The target is glutamate--tRNA ligase from Eggerthellaceae.

Target sequence: MFDGPNVTLDEKSVAKVLTKEGARADEVLVAVRAILANESNPWECDPLQDACRALTETLDLKAKFIFQPIRVAVTGSQVSPPLFESIELMDRNDVVARIDYTLKTVFNK

Starting nanobody, numbered sequentially along its chain: DVQLQESGGGLVQAGGSLRLSCAASGSITDFLVTGWWRQAPGKEREFVARIIGAKFAFLADSVKGRFTISIDSAENTLALQMNRLKPEDTAVYYCFANRGGSYWGQGTQVTVSS

Folding the sequences together gives this model.
């Protein structure tokens, strides 16, 4: 689940979380990608979570619409262990690669 | 501290075009989000367009196909090209930018007469 740059996307999670109308998950994942790829951001659970949570104001979305797309893009499913504790233990480039795969596969970006 | 200044607003006939610019006191490409919002009299401020990560543009459904958002890195400006303007586009247009915090311009009036 958390080893390497490859992710298998659960079809039901994609439909419910990523392509649901109003989710704006393409916008969310592009913004999250920018945050996580920025090497100036410490690769630690709390700073990463706080930076992503700030997107609720930036994009005018409730927190679940920020965090659920991240969970699906990184883990493949809307159900997973604690997300940012898991991300902290992963390689930055692997996490970004999983987000890039999701953006390309689901949103053609 | 980031300062944003809009320009390019004015009065235009329906069907016409305007180009708005937003100058930033820092490098425009360093912002996570840059964009445009608008507020018509008696209405809430509403989203128009944004660029995320200095690369990907997203537009409100009501302006898709008519408006284009872009960054001019040489001029260090965010631009909104508004074509086929309608009276319902009449509003004060605000530049928005986010980098750790959110910053707003003071607004520029766009008036579209029928």
């Amino acid at each position: 689940m958390f080893d390497g740059p490859n992710v298998t996307l659960d079809e039901k999670s994609v439909a419910k979380v990523l392509t649901k109308e109003g989710a704006r998950a393409d916008e969310v994942l592009v913004a999250v990608r920018a945050i996580l790829a920025n090497e100036s951001n410490p690769w630690e659970c709390d700073p990463l979570q706080d930076a992503c949570r700030a997107l609720t104001e930036t994009l005018d979305l409730k927190a679940k619409f920020i965090f659920q797309p991240i969970r699906v893009a990184v883990t493949g499913s809307q159900v997973s262990p604690p997300l940012f504790e898991s991300i902290e233990l992963m390689d930055r480039n692997d996490v970004v690669a999983r987000i890039d795969y999701t953006l390309k596969t689901v949103f053609n970006k | 501290d980031v300062q944003l200044q809009e320009s390019g607003g004015g009065l235009v006939q329906a069907g016409g075009s305007l180009r708005l610019s937003c100058a930033a006191s820092g490098s425009i490409t360093d912002f996570l989000v840059t964009g445009w919002w608008r507020q018509a009299p008696g209405k809430e401020r509403e989203f128009v367009a944004r660029i995320i990560g200095a690369k990907f543009a997203f537009l409100a459904d009501s302006v898709k196909g008519r408006f284009t958002i872009s960054i001019d890195s040489a001029e260090n400006t965010l631009a909104l090209q508004m074509n086929r303007l309608k009276p319902e586009d009449t509003a004060v247009y605000y530049c928005f930018a986010n980098r750790g915090g959110s910053y707003w311009g003071q607004g520029t009036q766009v008036t579209v007469s029928s």

All structures and binding effects described here were inferred by computation, and none was measured.

## Step 1: Phe58 and Phe96

With glycine in place of Phe58 and aspartate in place of Phe96, the binder's predicted affinity fell sharply. In the parent, the best design so far, Phe58 of CDR2 lay against target Asp26, Glu27 and Lys109, while Phe96 of CDR3 had no steady contact. The variant could not be placed reliably. Losing the contacting ring is a plausible cause, though the two changes were not separated.

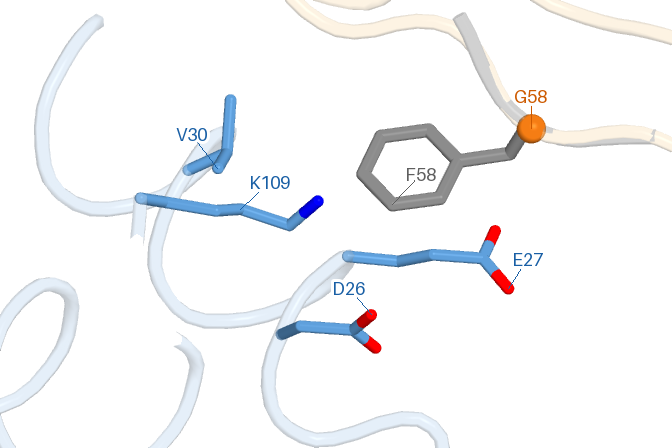
Glycine in place of binder Phe58, overlaid on the parent's pose near target Asp26, Glu27, Val30 and Lys109, with the old side chain gray, the new residue orange and the target blue. Each close-up shows one of several predicted models, with close polar atoms joined by dashes; some don't hold up in repeat predictions, and the text doesn't count them.

## Step 2: Ile52 and Phe58

Phenylalanine in place of Ile52 and serine in place of Phe58, both in CDR2, made the modelled interaction much weaker. Ile52 had rested on target Glu27, Val30 and Ala31, and the variant had no dependable pose. A bulky ring may crowd that helix, while serine would offer little of the surface Phe58 had supplied.

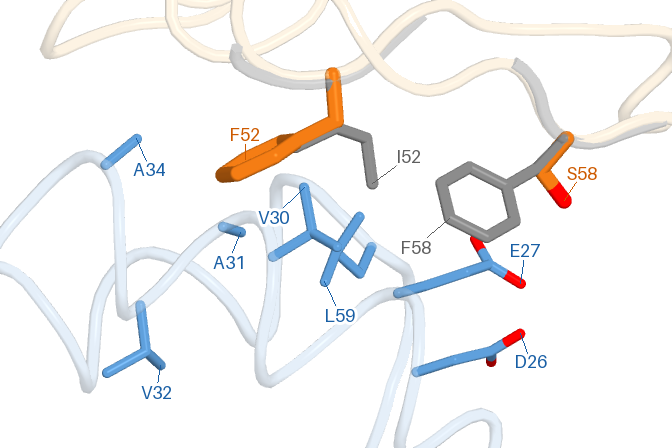
Phenylalanine and serine in place of binder Ile52 and Phe58, overlaid on the parent's pose near target Asp26, Glu27, Val30 and Ala31.

## Step 3: Leu32 and Phe56

A binder with asparagine in place of Leu32 and tyrosine in place of Phe56 ranked far worse. Leu32 of CDR1 had covered target Ala31 and Ile35, and Phe56 of CDR2 had met target Val30 and Lys109. Asparagine may sit poorly on the first patch, but without a trustworthy pose the loss could not be traced to either change.

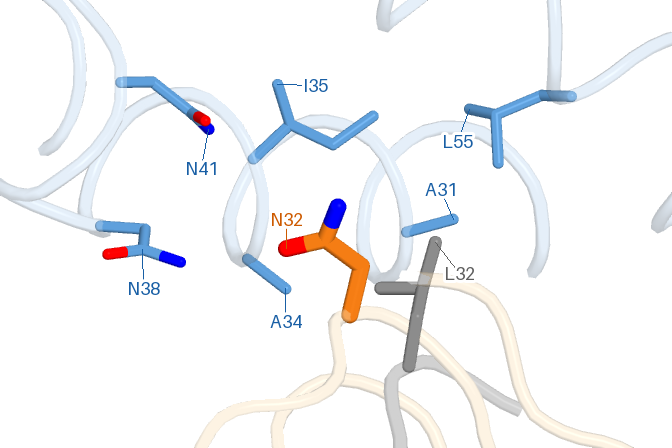
Asparagine in place of binder Leu32, near target Ala31, Ala34 and Ile35.

## Step 4: Phe58 and Phe96

Putting tyrosine in place of Phe58 and glutamate in place of Phe96 was computed to be strongly unfavorable. No clear binding arrangement emerged. Tyrosine kept the binder's ring but added a hydroxyl, which may be hard to accommodate beside target Asp26 and Glu27. The added negative charge could also suit this acidic site poorly.

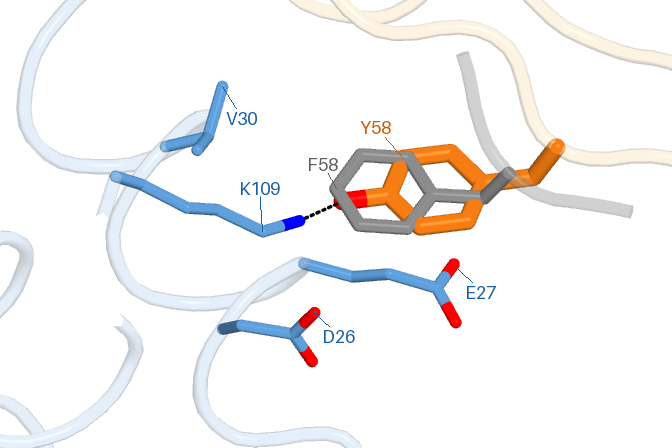
Tyrosine in place of binder Phe58, near target Asp26, Glu27, Val30 and Lys109.

## Step 5: Phe56 and Phe58

Predicted affinity fell steeply with leucine in place of Phe56 and tyrosine in place of Phe58. Both binder rings had leaned on target Lys109, and the variant's position was uncertain. Although each change was chemically modest, together they may have spoiled a closely fitted aromatic surface.

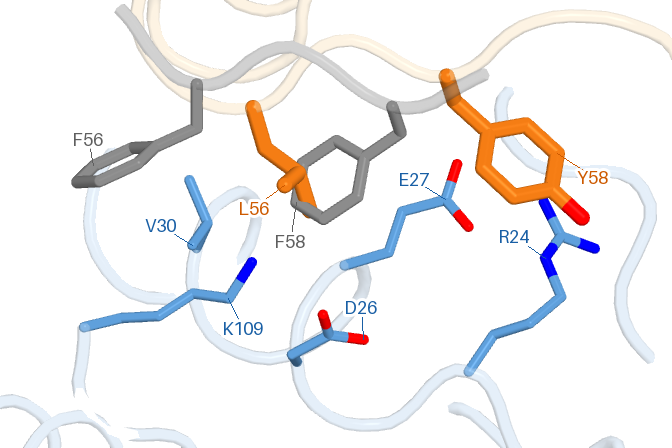
Leucine and tyrosine in place of binder Phe56 and Phe58, near target Asp26, Glu27, Val30 and Lys109.

## Step 6: Arg50 and Phe58

Tryptophan in place of Arg50, with isoleucine in place of Phe58, was expected to hurt badly. Arg50 of CDR2 had formed a salt bridge with target Glu27 and touched Leu59, despite lying near the target's like-charged Arg24. The variant lacked a reliable pose. Tryptophan cannot form that bridge and isoleucine has no flat ring, so two contacts with Glu27 probably suffered together.

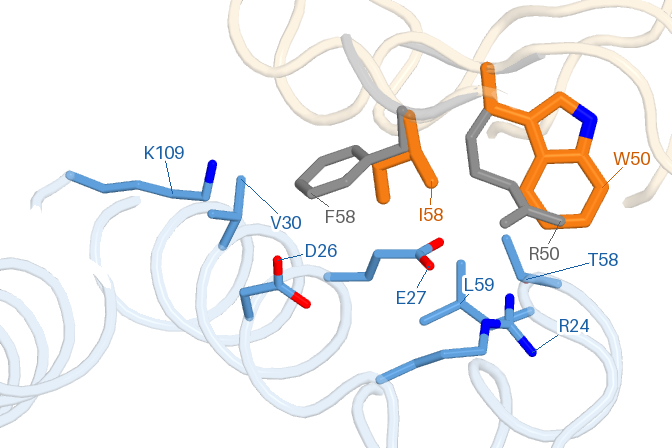
Tryptophan and isoleucine in place of binder Arg50 and Phe58, overlaid on the parent's pose near target Arg24, Glu27, Leu59 and Lys109.

## Step 7: Thr29 and Ala57

With phenylalanine in place of Thr29 in CDR1 and threonine in place of Ala57 in CDR2, the design ranked worse. Neither position touched the target consistently before or after, so the contacts do not explain the decline.

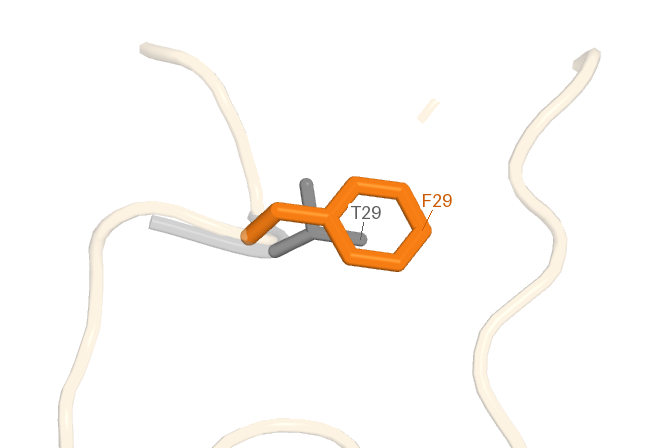
Phenylalanine in place of binder Thr29, with no target residue close enough to draw.

## Step 8: Val33 and Phe58

Asparagine in place of Val33 and histidine in place of Phe58 left the modelled interaction far weaker. Val33 of CDR1 had sat against target Thr58, and the variant could not be positioned with confidence. Both changes put polar groups where nonpolar side chains had met the target, which may have made burial more costly.

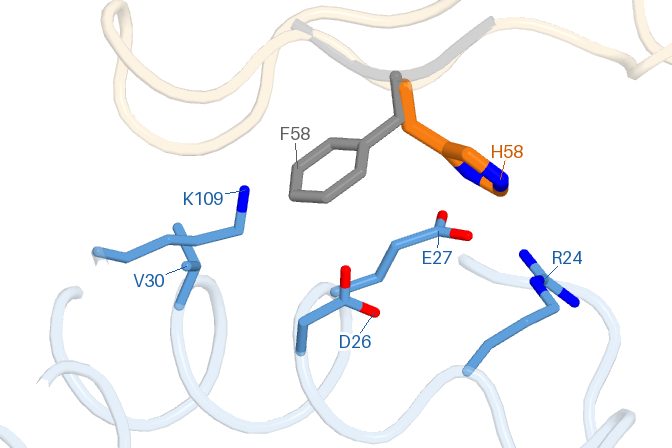
Histidine in place of binder Phe58, overlaid on the parent's pose near target Asp26, Glu27, Val30 and Lys109.

## Step 9: Leu32 and Ile52

Glutamate in place of Leu32 and valine in place of Ile52 left predicted affinity essentially unchanged. Valine kept isoleucine's contacts with target Glu27, Val30 and Ala31, while glutamate kept target Ile35 and exchanged Ala31 for Ala34.

The pose shifted. Binder Val33 moved from target Thr58 to Leu59, binder Trp37 and Phe96 reached target Asp60 and Thr58 respectively, and binder Phe58 left target Asp26. These gains and losses may have balanced. The starting design remained the parent.

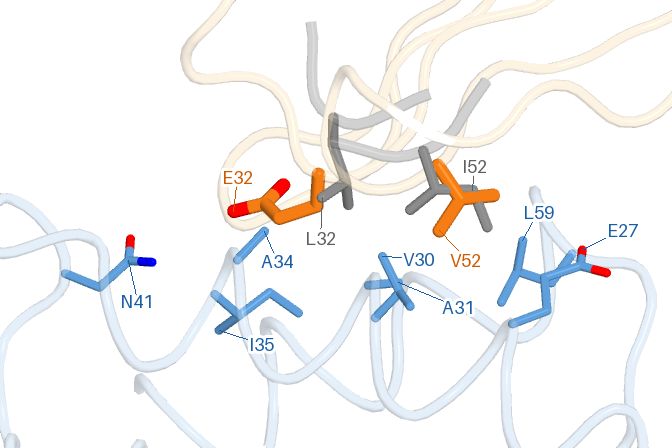
Glutamate and valine in place of binder Leu32 and Ile52, near target Glu27, Val30, Ala31, Ala34 and Ile35.

## Step 10: Arg50 and Ile52

The binder ranked far worse with lysine in place of Arg50 and glycine in place of Ile52. No dependable pose was found. Lysine preserved the charge but may not reach target Glu27 as arginine did, and glycine removed the side chain covering target Val30 and Ala31. Either could account for the loss.

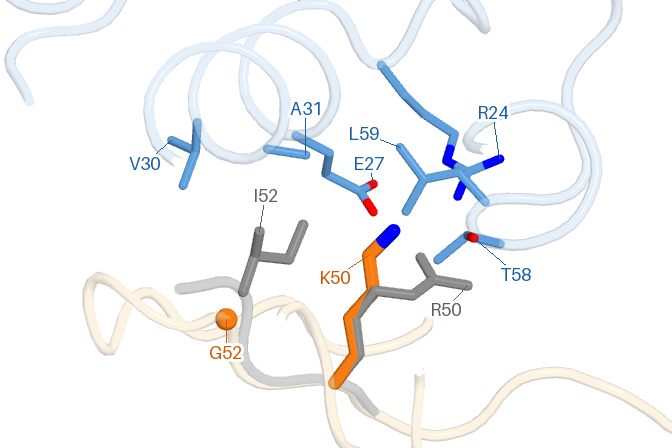
Lysine and glycine in place of binder Arg50 and Ile52, overlaid on the parent's pose near target Arg24, Glu27, Val30 and Ala31.

## Step 11: Leu32 and Ile52

Methionine in place of Leu32, together with serine in place of Ile52, was computed to be highly unfavorable. The binder's placement became uncertain. Methionine retained nonpolar character for target Ala31 and Ile35, so the small, polar serine is the likelier cause, although it was not tested alone.

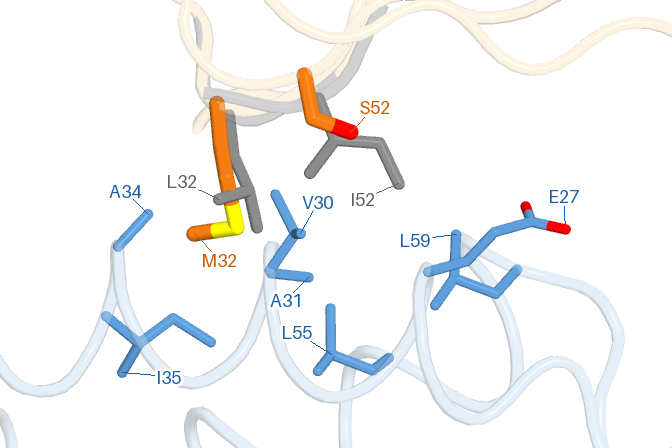
Methionine and serine in place of binder Leu32 and Ile52, overlaid on the parent's pose near target Glu27, Val30, Ala31 and Ile35.

## Step 12: Gly53 and Phe56

With alanine in place of Gly53 and tyrosine in place of Phe56, predicted affinity rose, and this variant became the parent. In CDR2, alanine grazed target Ala34 where glycine had made no steady contact, and tyrosine kept the ring against target Val30 and Lys109. Binder Phe58 also gained contact with Val30, suggesting a snugger fit for the loop.

The same tyrosine had been part of the large loss in step 3. Its effect may depend on the accompanying change, or the asparagine may have caused that loss.

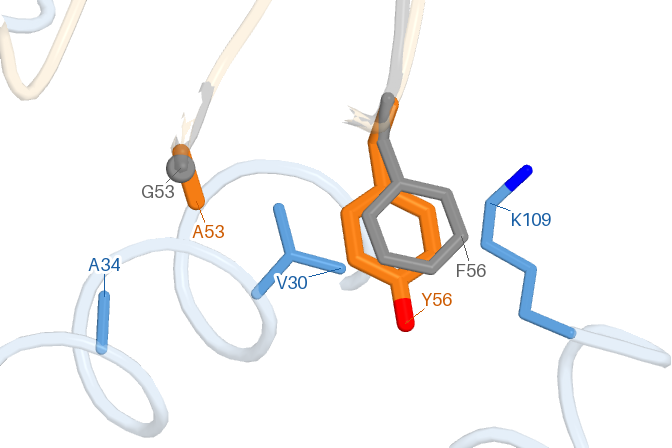
Alanine and tyrosine in place of binder Gly53 and Phe56, near target Val30, Ala34 and Lys109.

## Step 13: Lys55 and Asn98

Glutamate in place of Lys55 and serine in place of Asn98 were together expected to help, and both were carried forward. Binder position 55 had no steady target contact in either form. In CDR3, serine kept asparagine's hydrogen bond to target Thr58 without its additional packing. A smaller side chain may make that bond more comfortably, but no new contact explained the gain.

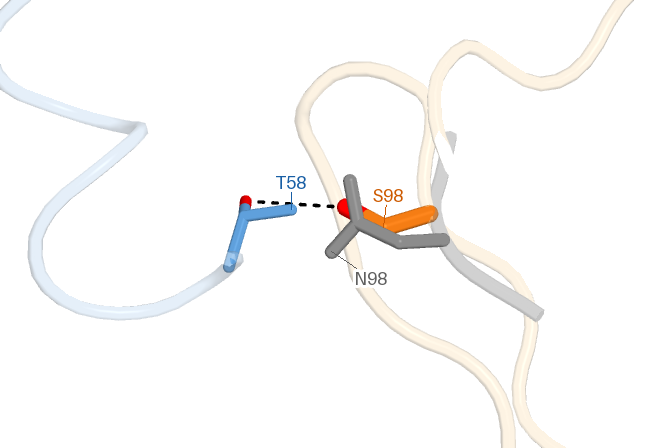
Serine in place of binder Asn98, beside target Thr58.

## Step 14: Arg50 and Tyr56

Aspartate in place of both Arg50 and Tyr56 made the modelled interaction much weaker. The binder had no reliable pose. One change set a negative charge where arginine had paired with target Glu27, and the other removed the ring lying on target Val30 and Lys109. Repulsion and lost packing are both plausible causes.

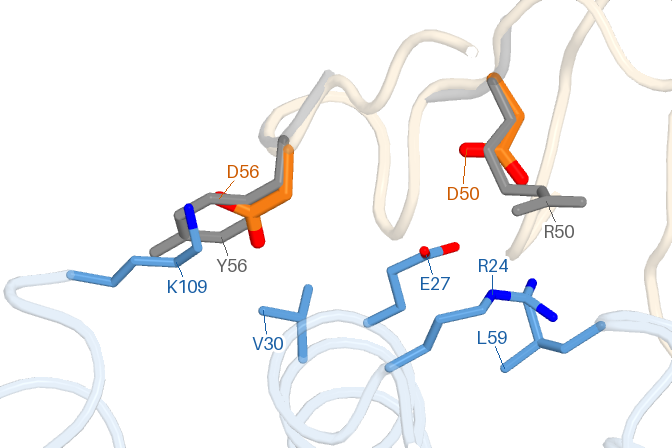
Aspartate in place of binder Arg50 and Tyr56, overlaid on the parent's pose near target Arg24, Glu27, Val30 and Lys109.

## Step 15: Arg50 and Ile52

A design with proline in place of Arg50 and threonine in place of Ile52 ranked far worse. The binder adopted a different pose, with proline just brushing target Thr58 and threonine resting on target Ala51. These positions lost the salt bridge to target Glu27 and the packing around Val30, contacts that had probably held the original orientation.

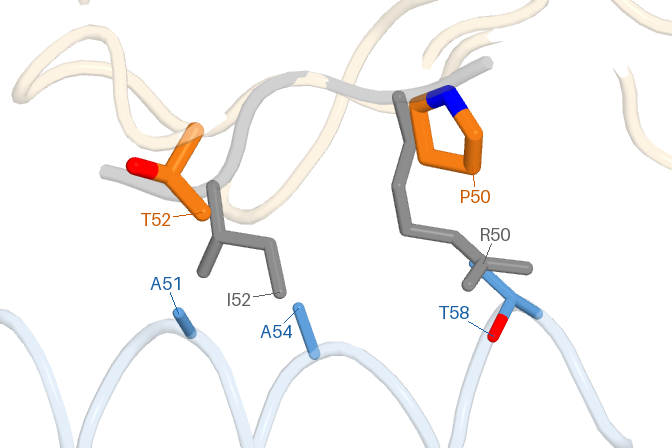
Proline and threonine in place of binder Arg50 and Ile52, with the parent overlaid on the new pose near target Ala51, Ala54 and Thr58.

## Step 16: Ala54 and Gly101

Putting asparagine in place of Ala54 in CDR2 and arginine in place of Gly101 in CDR3 was computed to be favorable, and the variant became the parent. Neither position contacted the target steadily before or after, but binder Ser102 gained a hydrogen bond to target Glu57. Replacing the flexible glycine next door may have helped position that serine, though neither change can be credited alone.

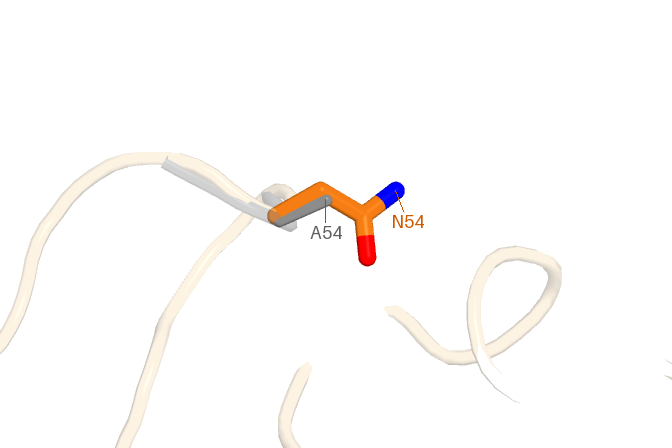
Asparagine in place of binder Ala54, with no target residue close enough to draw.

## Step 17: Phe96 and Gly100

With asparagine in place of both Phe96 and Gly100 in CDR3, predicted affinity fell, and the parent was kept. By this stage Phe96 lay against target Thr58, a contact asparagine did not maintain. Gly100 had lightly touched target Ala54, Glu57 and Thr58, whereas its replacement grazed only Ala54. Binder Ser102 also lost its hydrogen bond to Glu57, suggesting that the loop sat less well on this helix.

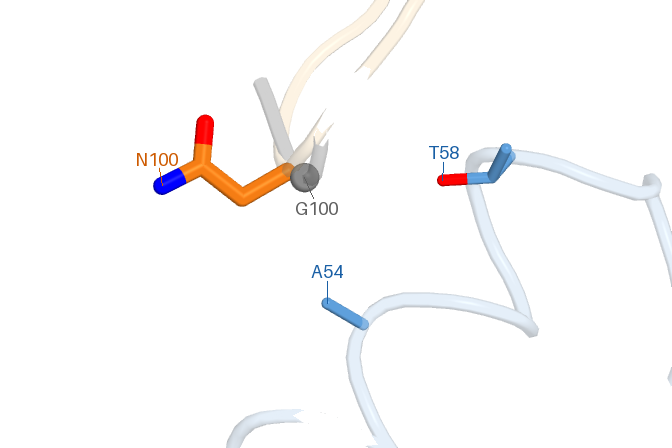
Asparagine in place of binder Gly100, near target Ala54 and Thr58.

## The resulting design

The best design came from step 16 and ranked far better than the start, with a confidently predicted interface. It carried Ala53, Asn54, Glu55, Tyr56, Ser98 and Arg101, the changes from steps 12, 13 and 16.

Final sequence: DVQLQESGGGLVQAGGSLRLSCAASGSITDFLVTGWWRQAPGKEREFVARIIANEYAFLADSVKGRFTISIDSAENTLALQMNRLKPEDTAVYYCFASRGRSYWGQGTQVTVSS

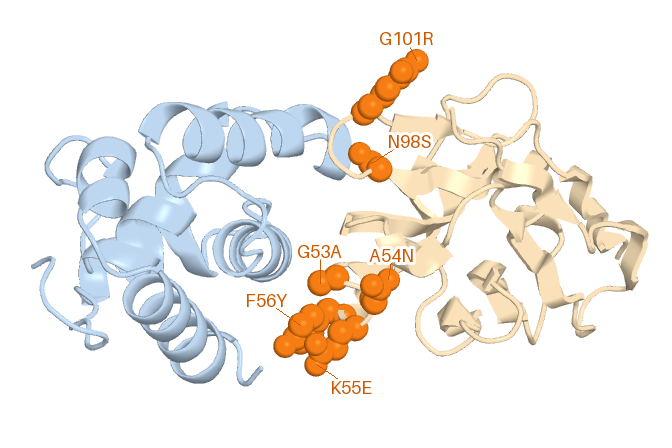
The whole final complex, with the target pale blue, the binder pale orange and side chains that differ from the start shown as orange spheres.

## What the target wants

The predictions favor a CDR2 core seated on the target helix around Glu27, Val30 and Ala31. On the binder, that means arginine at 50 for the salt bridge, a branched nonpolar residue at 52 (isoleucine, or possibly valine), an aromatic ring at 56 and phenylalanine at 58. Both rings also reach target Lys109. In CDR1, Leu32 covers target Ala31 and Ile35, although glutamate was tolerated there in a shifted pose, and Val33 meets target Thr58.

In CDR3, the predictions favor Phe96 against target Thr58 and small hydrogen-bonding residues at 98 and 102. In the final model, these two serines both bonded to and packed against target Thr58 and Glu57 respectively.

Changes always came in pairs, so preferences at single positions remain inferences. Still, every variant that replaced binder Arg50 or Phe58 ranked far worse, even with lysine or tyrosine respectively, as did those with glycine, a polar residue or a bulky ring at 52. The predictions favor avoiding those changes and adjusting the loop residues around an intact core.